# Designing a minibinder for an MPN domain protein

A tryptophan sits on a helix of our target, an MPN domain-containing protein from Chloroflexota, at a site that mixes oily and charged side chains. Facing it is a helical minibinder of 69 residues. Every structure and binding outcome here is computed, not measured.

The target sequence: MVAEAFVVRIPRTMYSEMVAHVTAGYPNEACGLLASKDGRVVKNYPTPNAAEHPDDFSEISPQDLLRIANDIDTYDGEMFAYYHSHPRSEAYPSARDIEWARRNGLYYIIFSLQYHPEPPYARVFSIQADGSVSEGKLELTD

The starting binder: MDPAEIALRMIVDTLERRGSEVDVYEGPDGRVRLDVEGGSADDRRVADAAKRLRISAAALARFRAWLRR

A model of the two together, with the target as the first chain:
């Protein structure tokens, strides 16, 4: 099946929070999760990057994954997207990003800081179980 | 997507990438259990804490099917 372009809508203030988080992590990768409820993105969960080598990999700790899942459950939300940053490369998933993403079913939002200290830019992807990558469109909402 | 289901998938993948072997089963109370071998003490504490996740029967079934790959 050929994937149609899809749209991910993020509140502008939340997007600004994500930008601040990933910028603060430079020159390491930063990461976090977004939750939705009733079809809307409602909460940003910025996390520390727990990767052994955080300069080129991102990982949310198992402890933070449990904490976030429990918090989302308190408002009957859903896990929506994983986001992370590439400090030195474009906002496209690496082979490792694809291997992780294909197994969990979340949207992947990737920020690039390759022009740091210019503001980062982001792209959003849906990555299928077979590893195929479809790019969507980010829209900021008020 | 169910937050417990997705968190469990990501936890298993993370623990296995760190070198642990993770077995999943349903305990006598109907809750998920993770048995972790080869991991750190922190990894085993996470496995213990995972049993407190609230997960529906349907989401647990999907997670277990996902494990079989």
């Amino acid at each position: 099946m050929v994937a149609e372009a899809f749209v991910v809508r993020i509140p502008r203030t939340m997007y600004s929070e994500m930008v601040a988080h990933v910028t603060a992590g430079y020159p390491n990768e930063a990461c976090g999760l977004l939750a939705s409820k009733d079809g809307r993105v409602v909460k940003n969960y910025p996390t520390p990057n727990a990767a052994e080598h955080p300069d080129d990999f991102s990982e949310i700790s198992p402890q933070d994954l449990l904490r976030i899942a429990n918090d989302i459950d308190t408002y009957d939300g859903e896990m929506f997207a994983y986001y992370h940053s590439h400090p030195r490369s474009e906002a496209y998933p690496s082979a490792r990003d694809i291997e992780w993403a294909r197994r969990n079913g979340l949207y992947y939002i990737i920020f690039s800081l390759q022009y740091h200290p210019e503001p980062p830019y982001a792209r959003v992807f849906s990555i299928q179980a077979d590893g195929s990558v479809s790019e969507g469109k980010l829209e900021l909402t008020d | 997507m169910d937050p417990a289901e997705i968190a469990l998938r990501m936890i298993v993948d993370t623990l296995e990438r760190r070198g642990s072997e993770v077995d999943v089963y349903e305990g006598p109370d109907g809750r998920v259990r993770l048995d972790v071998e080869g991991g750190s003490a922190d990894d085993r504490r996470v496995a213990d804490a995972a049993k407190r996740l609230r997960i529906s029967a349907a989401a647990l079934a999907r997670f277990r099917a996902w494990l079989r790959r």

Each step makes two substitutions in the binder and compares the result with the working design, the best so far.

## Glycine in place of Met10, leucine in place of Arg17

On the binder's first helix, Met10 rests against target Leu65 and Tyr82, while Arg17 meets target Phe57 and Trp100 and forms a salt bridge with Glu59. Good idea or bad idea?

Bad idea; predicted binding drops. Both replacements only graze the target, and the lost packing probably costs something.

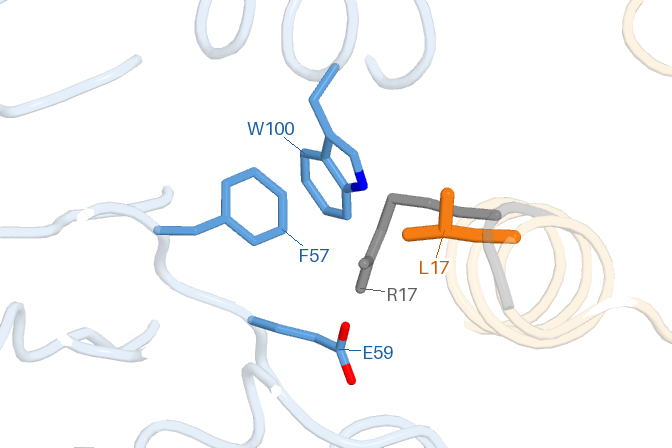
Leucine in place of Arg17 near Phe57, Glu59 and Trp100, with the old side chain gray, the new one orange and target residues blue. Only one of the repeated predictions is pictured each time, with dashes for its possible hydrogen bonds; the text goes by what most predictions agree on, which may be fewer bonds.

## Histidine in place of Asp13, lysine in place of Leu15

Asp13 lies against target Trp100 and pairs with Arg103's charge; Leu15 brushes target Pro62. Tighter, looser or the same?

Much looser, the prediction says. Histidine hydrogen-bonds to Arg103, likely a poor substitute for a salt bridge, while lysine still only brushes Pro62.

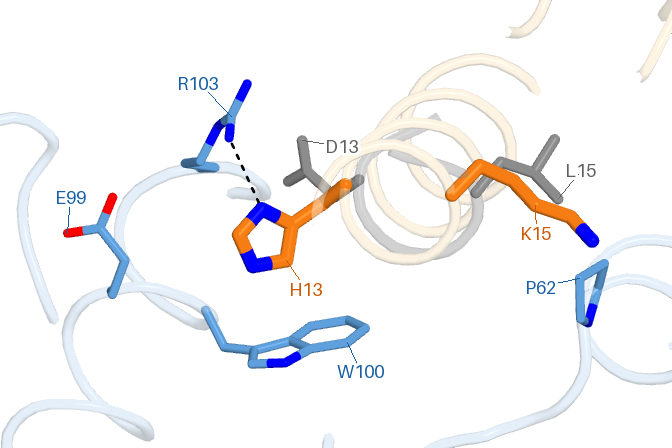
Histidine in place of Asp13 and lysine in place of Leu15, with target Pro62, Trp100 and Arg103.

## Histidine in place of Ala49, tyrosine in place of Ala50

Both alanines, on the second helix, lightly touch target Leu66. Does this variant hold on as well?

No, it is predicted to hold less well. Neither ring finds real packing, and some contacts near the binder's N-terminus fade, perhaps because the bulk shifts its seating.

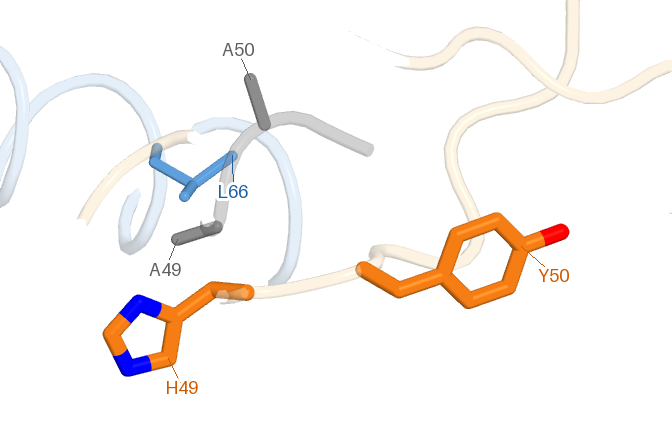
Histidine in place of Ala49 and tyrosine in place of Ala50, with target Leu66.

## Tryptophan in place of Asp13, serine in place of Asp42

Asp13 holds its salt bridge to target Arg103, while Asp42 skims target Gln63. Do these substitutions leave binding intact?

No, modelled binding suffers badly. Serine still skims Gln63. The new tryptophan leans on target Trp100 and Arg103, but packing apparently cannot replace the charge pair.

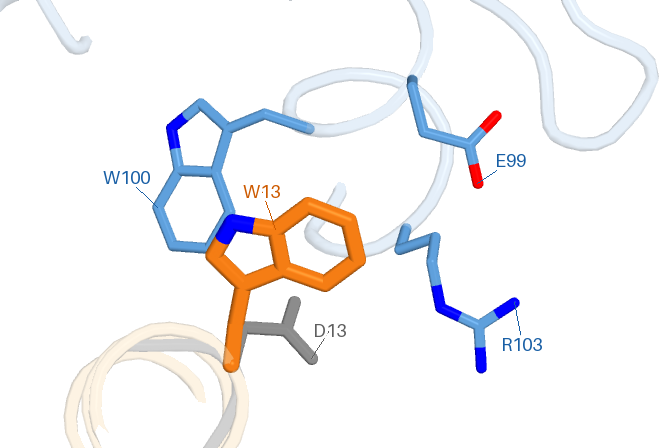
Tryptophan in place of Asp13, near target Trp100 and Arg103.

## Serine in place of Asp13, phenylalanine in place of Leu53

Asp13 meets target Trp100 and Arg103; Leu53, in a loop, sits against target Leu66. Is this pair a good idea?

No, predicted affinity falls sharply. Phenylalanine extends its reach to target Ala69 and Asn70, but serine loses Arg103, the likelier cause.

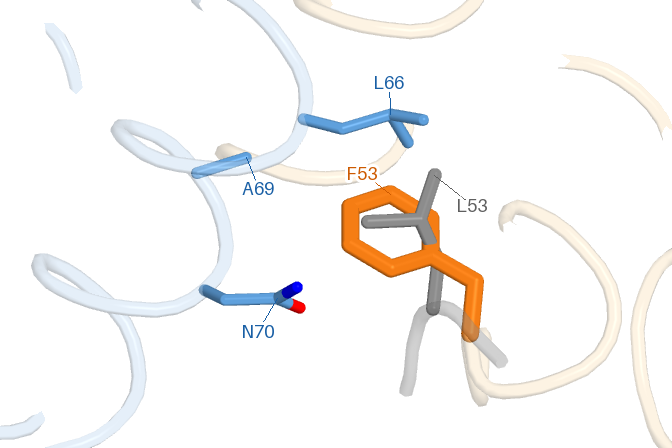
Phenylalanine in place of Leu53, with target Leu66, Ala69 and Asn70.

## Alanine in place of Arg9, lysine in place of Arg69

Arg9 hydrogen-bonds to the backbone of target Arg103, a residue the binder's terminal Arg69 only grazes. What's the verdict?

Far looser in the model. Neither replacement keeps a steady contact. Alanine's side chain cannot make that hydrogen bond, which plausibly helps position the helix.

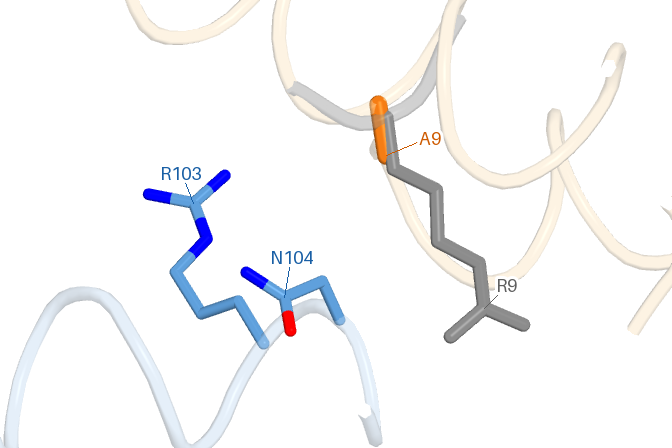
Alanine in place of Arg9, with target Arg103 and Asn104.

## Arginine in place of Met1, glutamine in place of Arg17

Met1 makes backbone hydrogen bonds to target Glu78 and Met79 and touches Gly105 and Leu106. Arg17 spans target Phe57, Glu59 and Trp100. Does the variant hold on as well?

Yes, about as well by prediction, though the working design stays. Arg1 keeps only the Met79 bond and Gln17 only the Trp100 contact, suggesting the rest is dispensable.

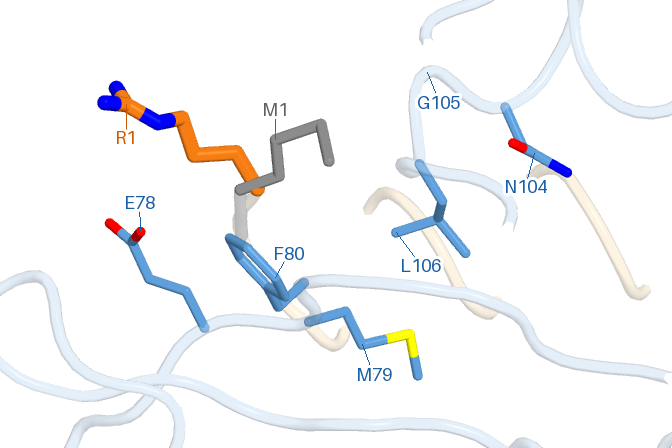
Arginine in place of Met1, with target Glu78, Met79, Gly105 and Leu106.

## Valine in place of Ile11, leucine in place of Ala49

Ile11 nestles against target Pro62, Leu65 and Leu66; Ala49 just reaches Leu66. Is binding left intact?

Yes, and predicted binding improves, making this the working design. Valine keeps all three contacts, leucine settles against target Gln63, and the backbone of binder Asp42 gains a hydrogen bond to Gln63. The helices may sit more snugly, though neither substitution can claim sole credit.

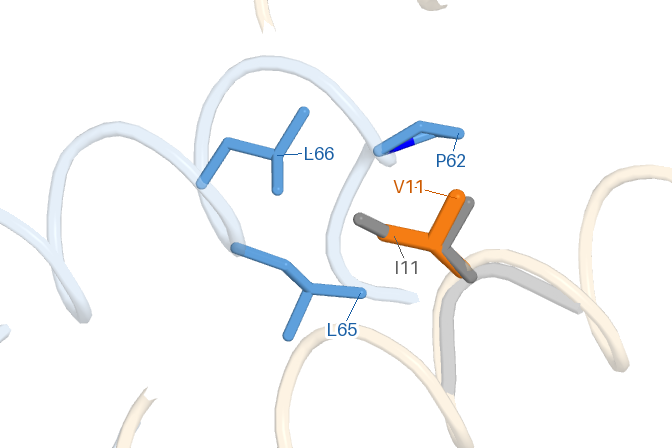
Valine in place of Ile11, with target Pro62, Leu65 and Leu66.

## Asparagine in place of Met1, phenylalanine in place of Val11

Met1 lies along the target's Glu78–Met79 strand, and Val11 covers target Pro62, Leu65 and Leu66. Good idea or bad?

Bad, with a steep predicted drop. Asparagine adds hydrogen bonds, but phenylalanine loses Leu66, and binder Thr14 loses its packing. The ring is probably too big here.

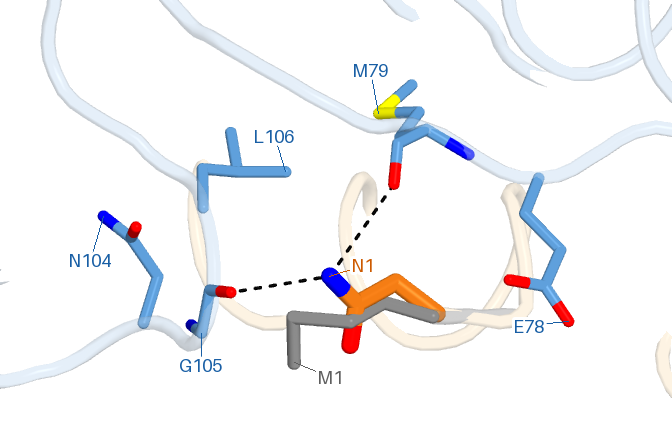
Asparagine in place of Met1, with target Glu78, Met79 and Gly105.

## Methionine in place of Arg17, glutamine in place of Arg69

Arg17 touches target Phe57, Trp100 and Glu59; Arg69 hardly reaches target Arg103. Tighter, looser or the same?

About the same, as computed, so the working design stays. Methionine keeps both aromatic contacts without the salt bridge, suggesting that reach matters more than charge. Gln69 has no steady partner, which points to Arg9 as the costlier loss earlier.

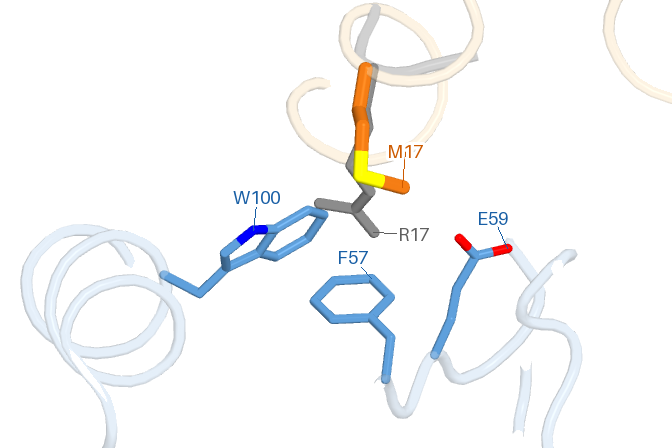
Methionine in place of Arg17, with target Phe57, Glu59 and Trp100.

## Valine in place of Ile6, arginine in place of Glu16

Ile6 contacts target Met79, Asn104 and Leu106, while Glu16 has no lasting partner. Does the variant hold on as well?

Yes, and even better by prediction, so both substitutions carry forward. Valine keeps hydrophobic Met79 and Leu106 while releasing Asn104, and Arg16 makes no steady contact. The contacts don't explain the gain.

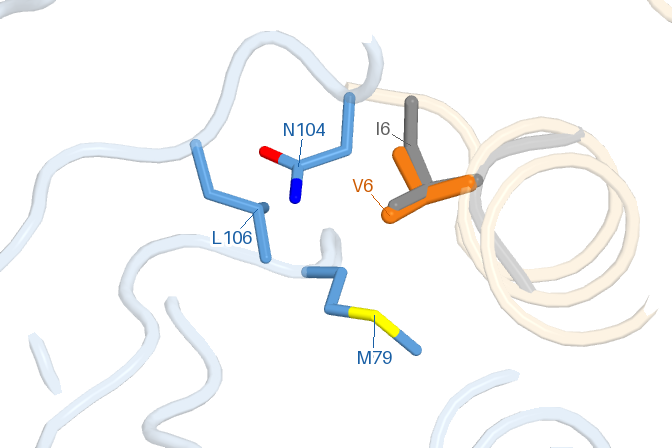
Valine in place of Ile6, with target Met79, Asn104 and Leu106.

## Arginine in place of Pro3, valine in place of Thr14

Pro3 tucks against target Ala69, Ile72 and Met79; Thr14 meets target Glu59 and Pro62. Does binding survive intact?

No, it weakens in the model. Valine keeps threonine's partners, and arginine gains salt bridges to target Asp73 and Asp76. However, arginine gives up Ala69 and Met79, and binder Met1 loses its bond to Met79. Exposed charge pairs may not repay those losses.

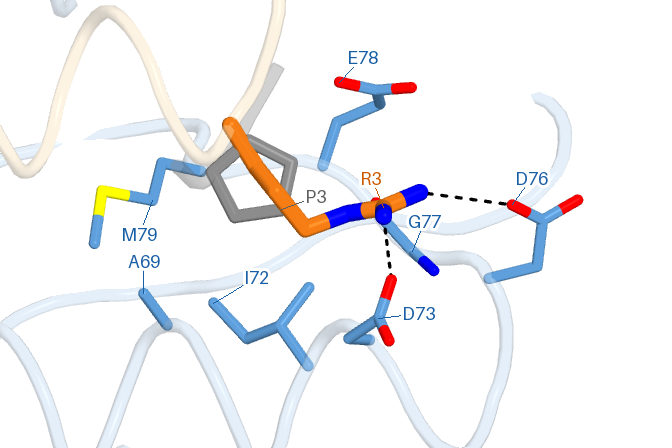
Arginine in place of Pro3, with target Ala69, Ile72, Asp73, Asp76 and Met79.

## Glutamine in place of Ala7, glycine in place of Arg17

Ala7 sits against target Leu65, and Arg17 covers target Phe57 and Trp100. Good idea or bad idea?

Bad idea; expected affinity plunges. Glutamine moves to target Ala69 and Met79, possibly crowding the interface. Glycine loses steady contact and may also destabilize the helix.

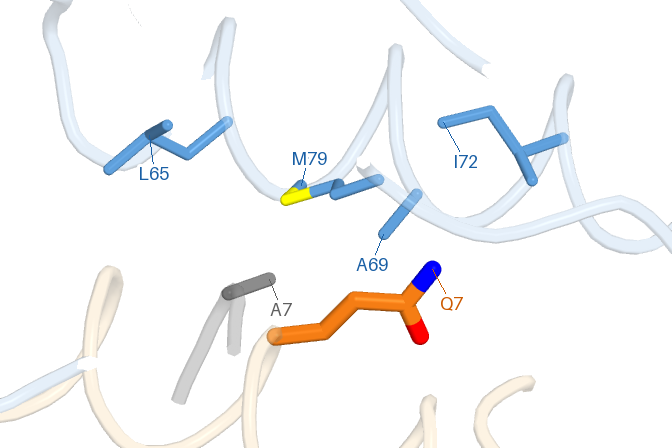
Glutamine in place of Ala7, with target Leu65, Ala69 and Met79.

## Glycine in place of Ala4, glutamate in place of Thr14

Ala4 grazes target Ala69, while Thr14 lies against target Glu59 and Pro62. What's the verdict?

Much looser, by prediction. Glutamate puts a negative charge beside Glu59, so repulsion is likely. Glycine still grazes Ala69 but could loosen the helix.

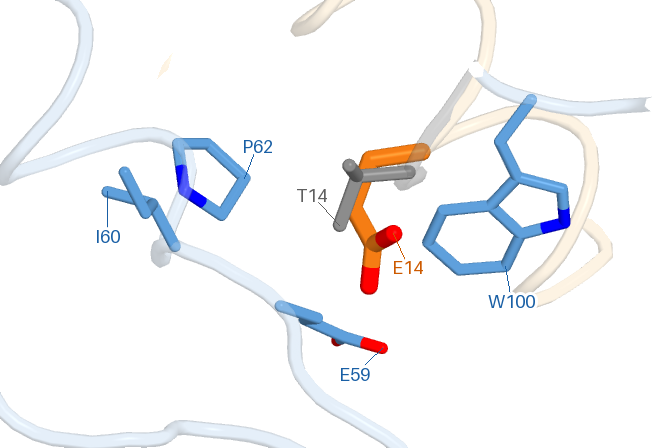
Glutamate in place of Thr14, with target Glu59 and Pro62.

## Valine in place of Ala7, alanine in place of Leu53

Ala7 and Leu53 rest on target Leu65 and Leu66, respectively. Does this variant hold on as well?

No, its modelled grip is far weaker. Like glutamine, valine trades Leu65 for target Ala69 and Met79, hinting that space is tight. Ala53 retains only a light touch, so either change could be responsible.

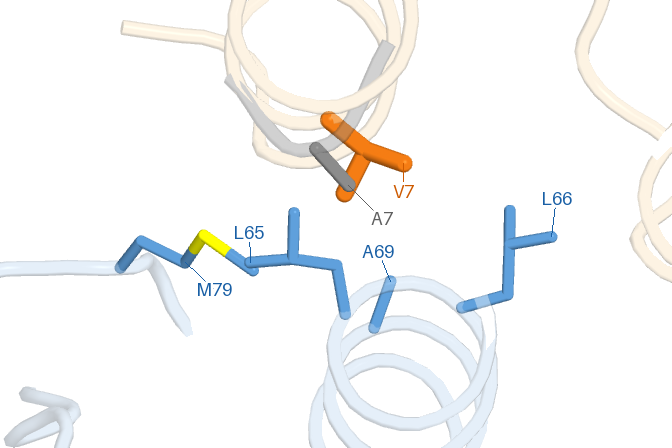
Valine in place of Ala7, with target Leu65, Ala69 and Met79.

## Arginine in place of Asp13, glutamate in place of Val46

Asp13 pairs with target Arg103, and Val46 touches target Pro62. Is binding left intact?

No, it is predicted to be severely impaired. Glu46 still meets Pro62, though a charge may suit that nonpolar ring poorly. Arg13 finds a salt bridge to target Glu99 but abandons Arg103, again suggesting that this particular pairing matters.

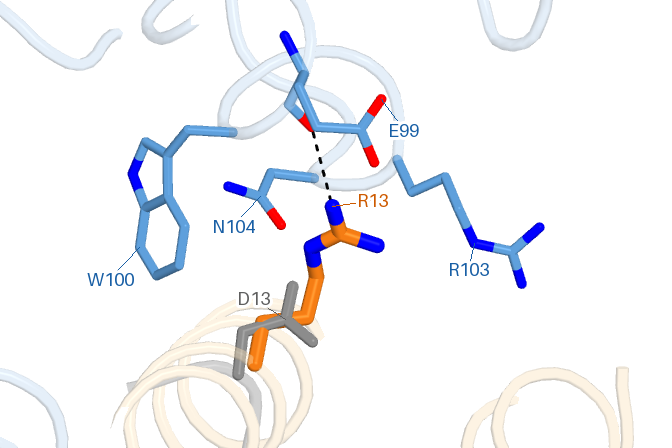
Arginine in place of Asp13, with target Glu99, Trp100 and Arg103.

## Tyrosine in place of Val11, serine in place of Leu15

Val11 covers target Pro62, Leu65 and Leu66, and Leu15 now leans on Pro62 too. Good idea or bad?

Bad; computed binding falls a long way. Tyrosine keeps only Pro62, and serine has no steady contact. As with phenylalanine, an aromatic ring seems to fit position 11 poorly.

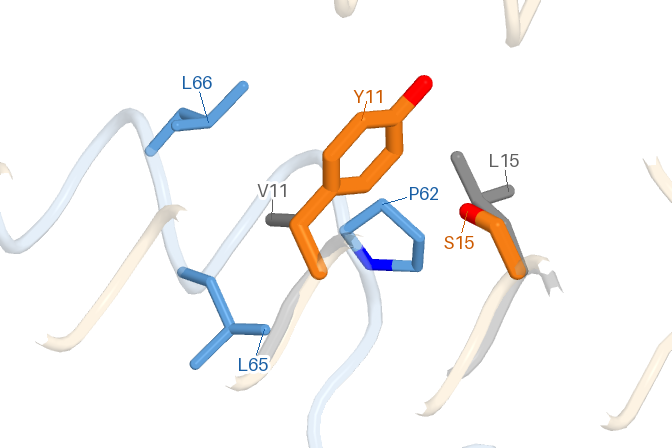
Tyrosine in place of Val11 and serine in place of Leu15, with target Pro62, Leu65 and Leu66.

## The resulting design

The best design carries valine in place of Ile6 and Ile11, arginine in place of Glu16, and leucine in place of Ala49. Its predicted binding is far better than the start's, and its interface is modelled with confidence.

Its sequence: MDPAEVALRMVVDTLRRRGSEVDVYEGPDGRVRLDVEGGSADDRRVADLAKRLRISAAALARFRAWLRR

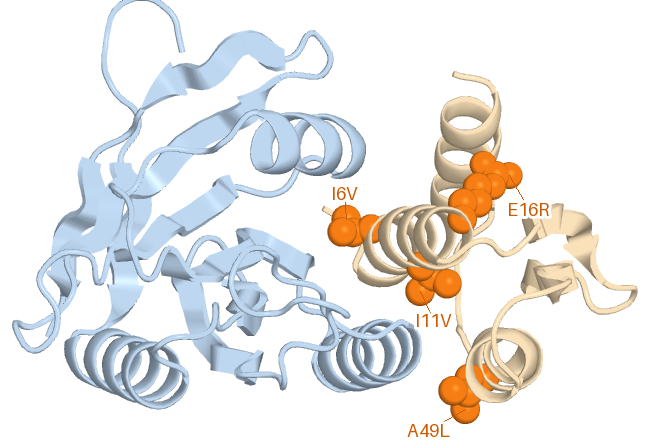
The final complex, with the target pale blue, the binder pale orange and side chains that differ from the start as orange spheres.

## What this target wants

Because substitutions came in pairs, single-position lessons are inferences. The predictions favor a first helix with compact nonpolar side chains at binder positions 3, 6, 7 and 11, plus Met10, covering the target's hydrophobic surface from Pro62 and Leu65 to Met79 and Leu106. Leucines at binder positions 49 and 53 add contact with target Gln63 and Leu66.

Around target Arg103, they favor keeping binder Asp13 for its salt bridge and Arg9 for its hydrogen bond to the target backbone. Binder position 17 accepts arginine, methionine or glutamine, all of which reach target Trp100, while positions 1 and 69 tolerate some change.

They disfavor replacing Asp13, enlarging Ala7, putting aromatic rings at position 11, placing an acid at 14 beside target Glu59, and introducing glycine into the first helix.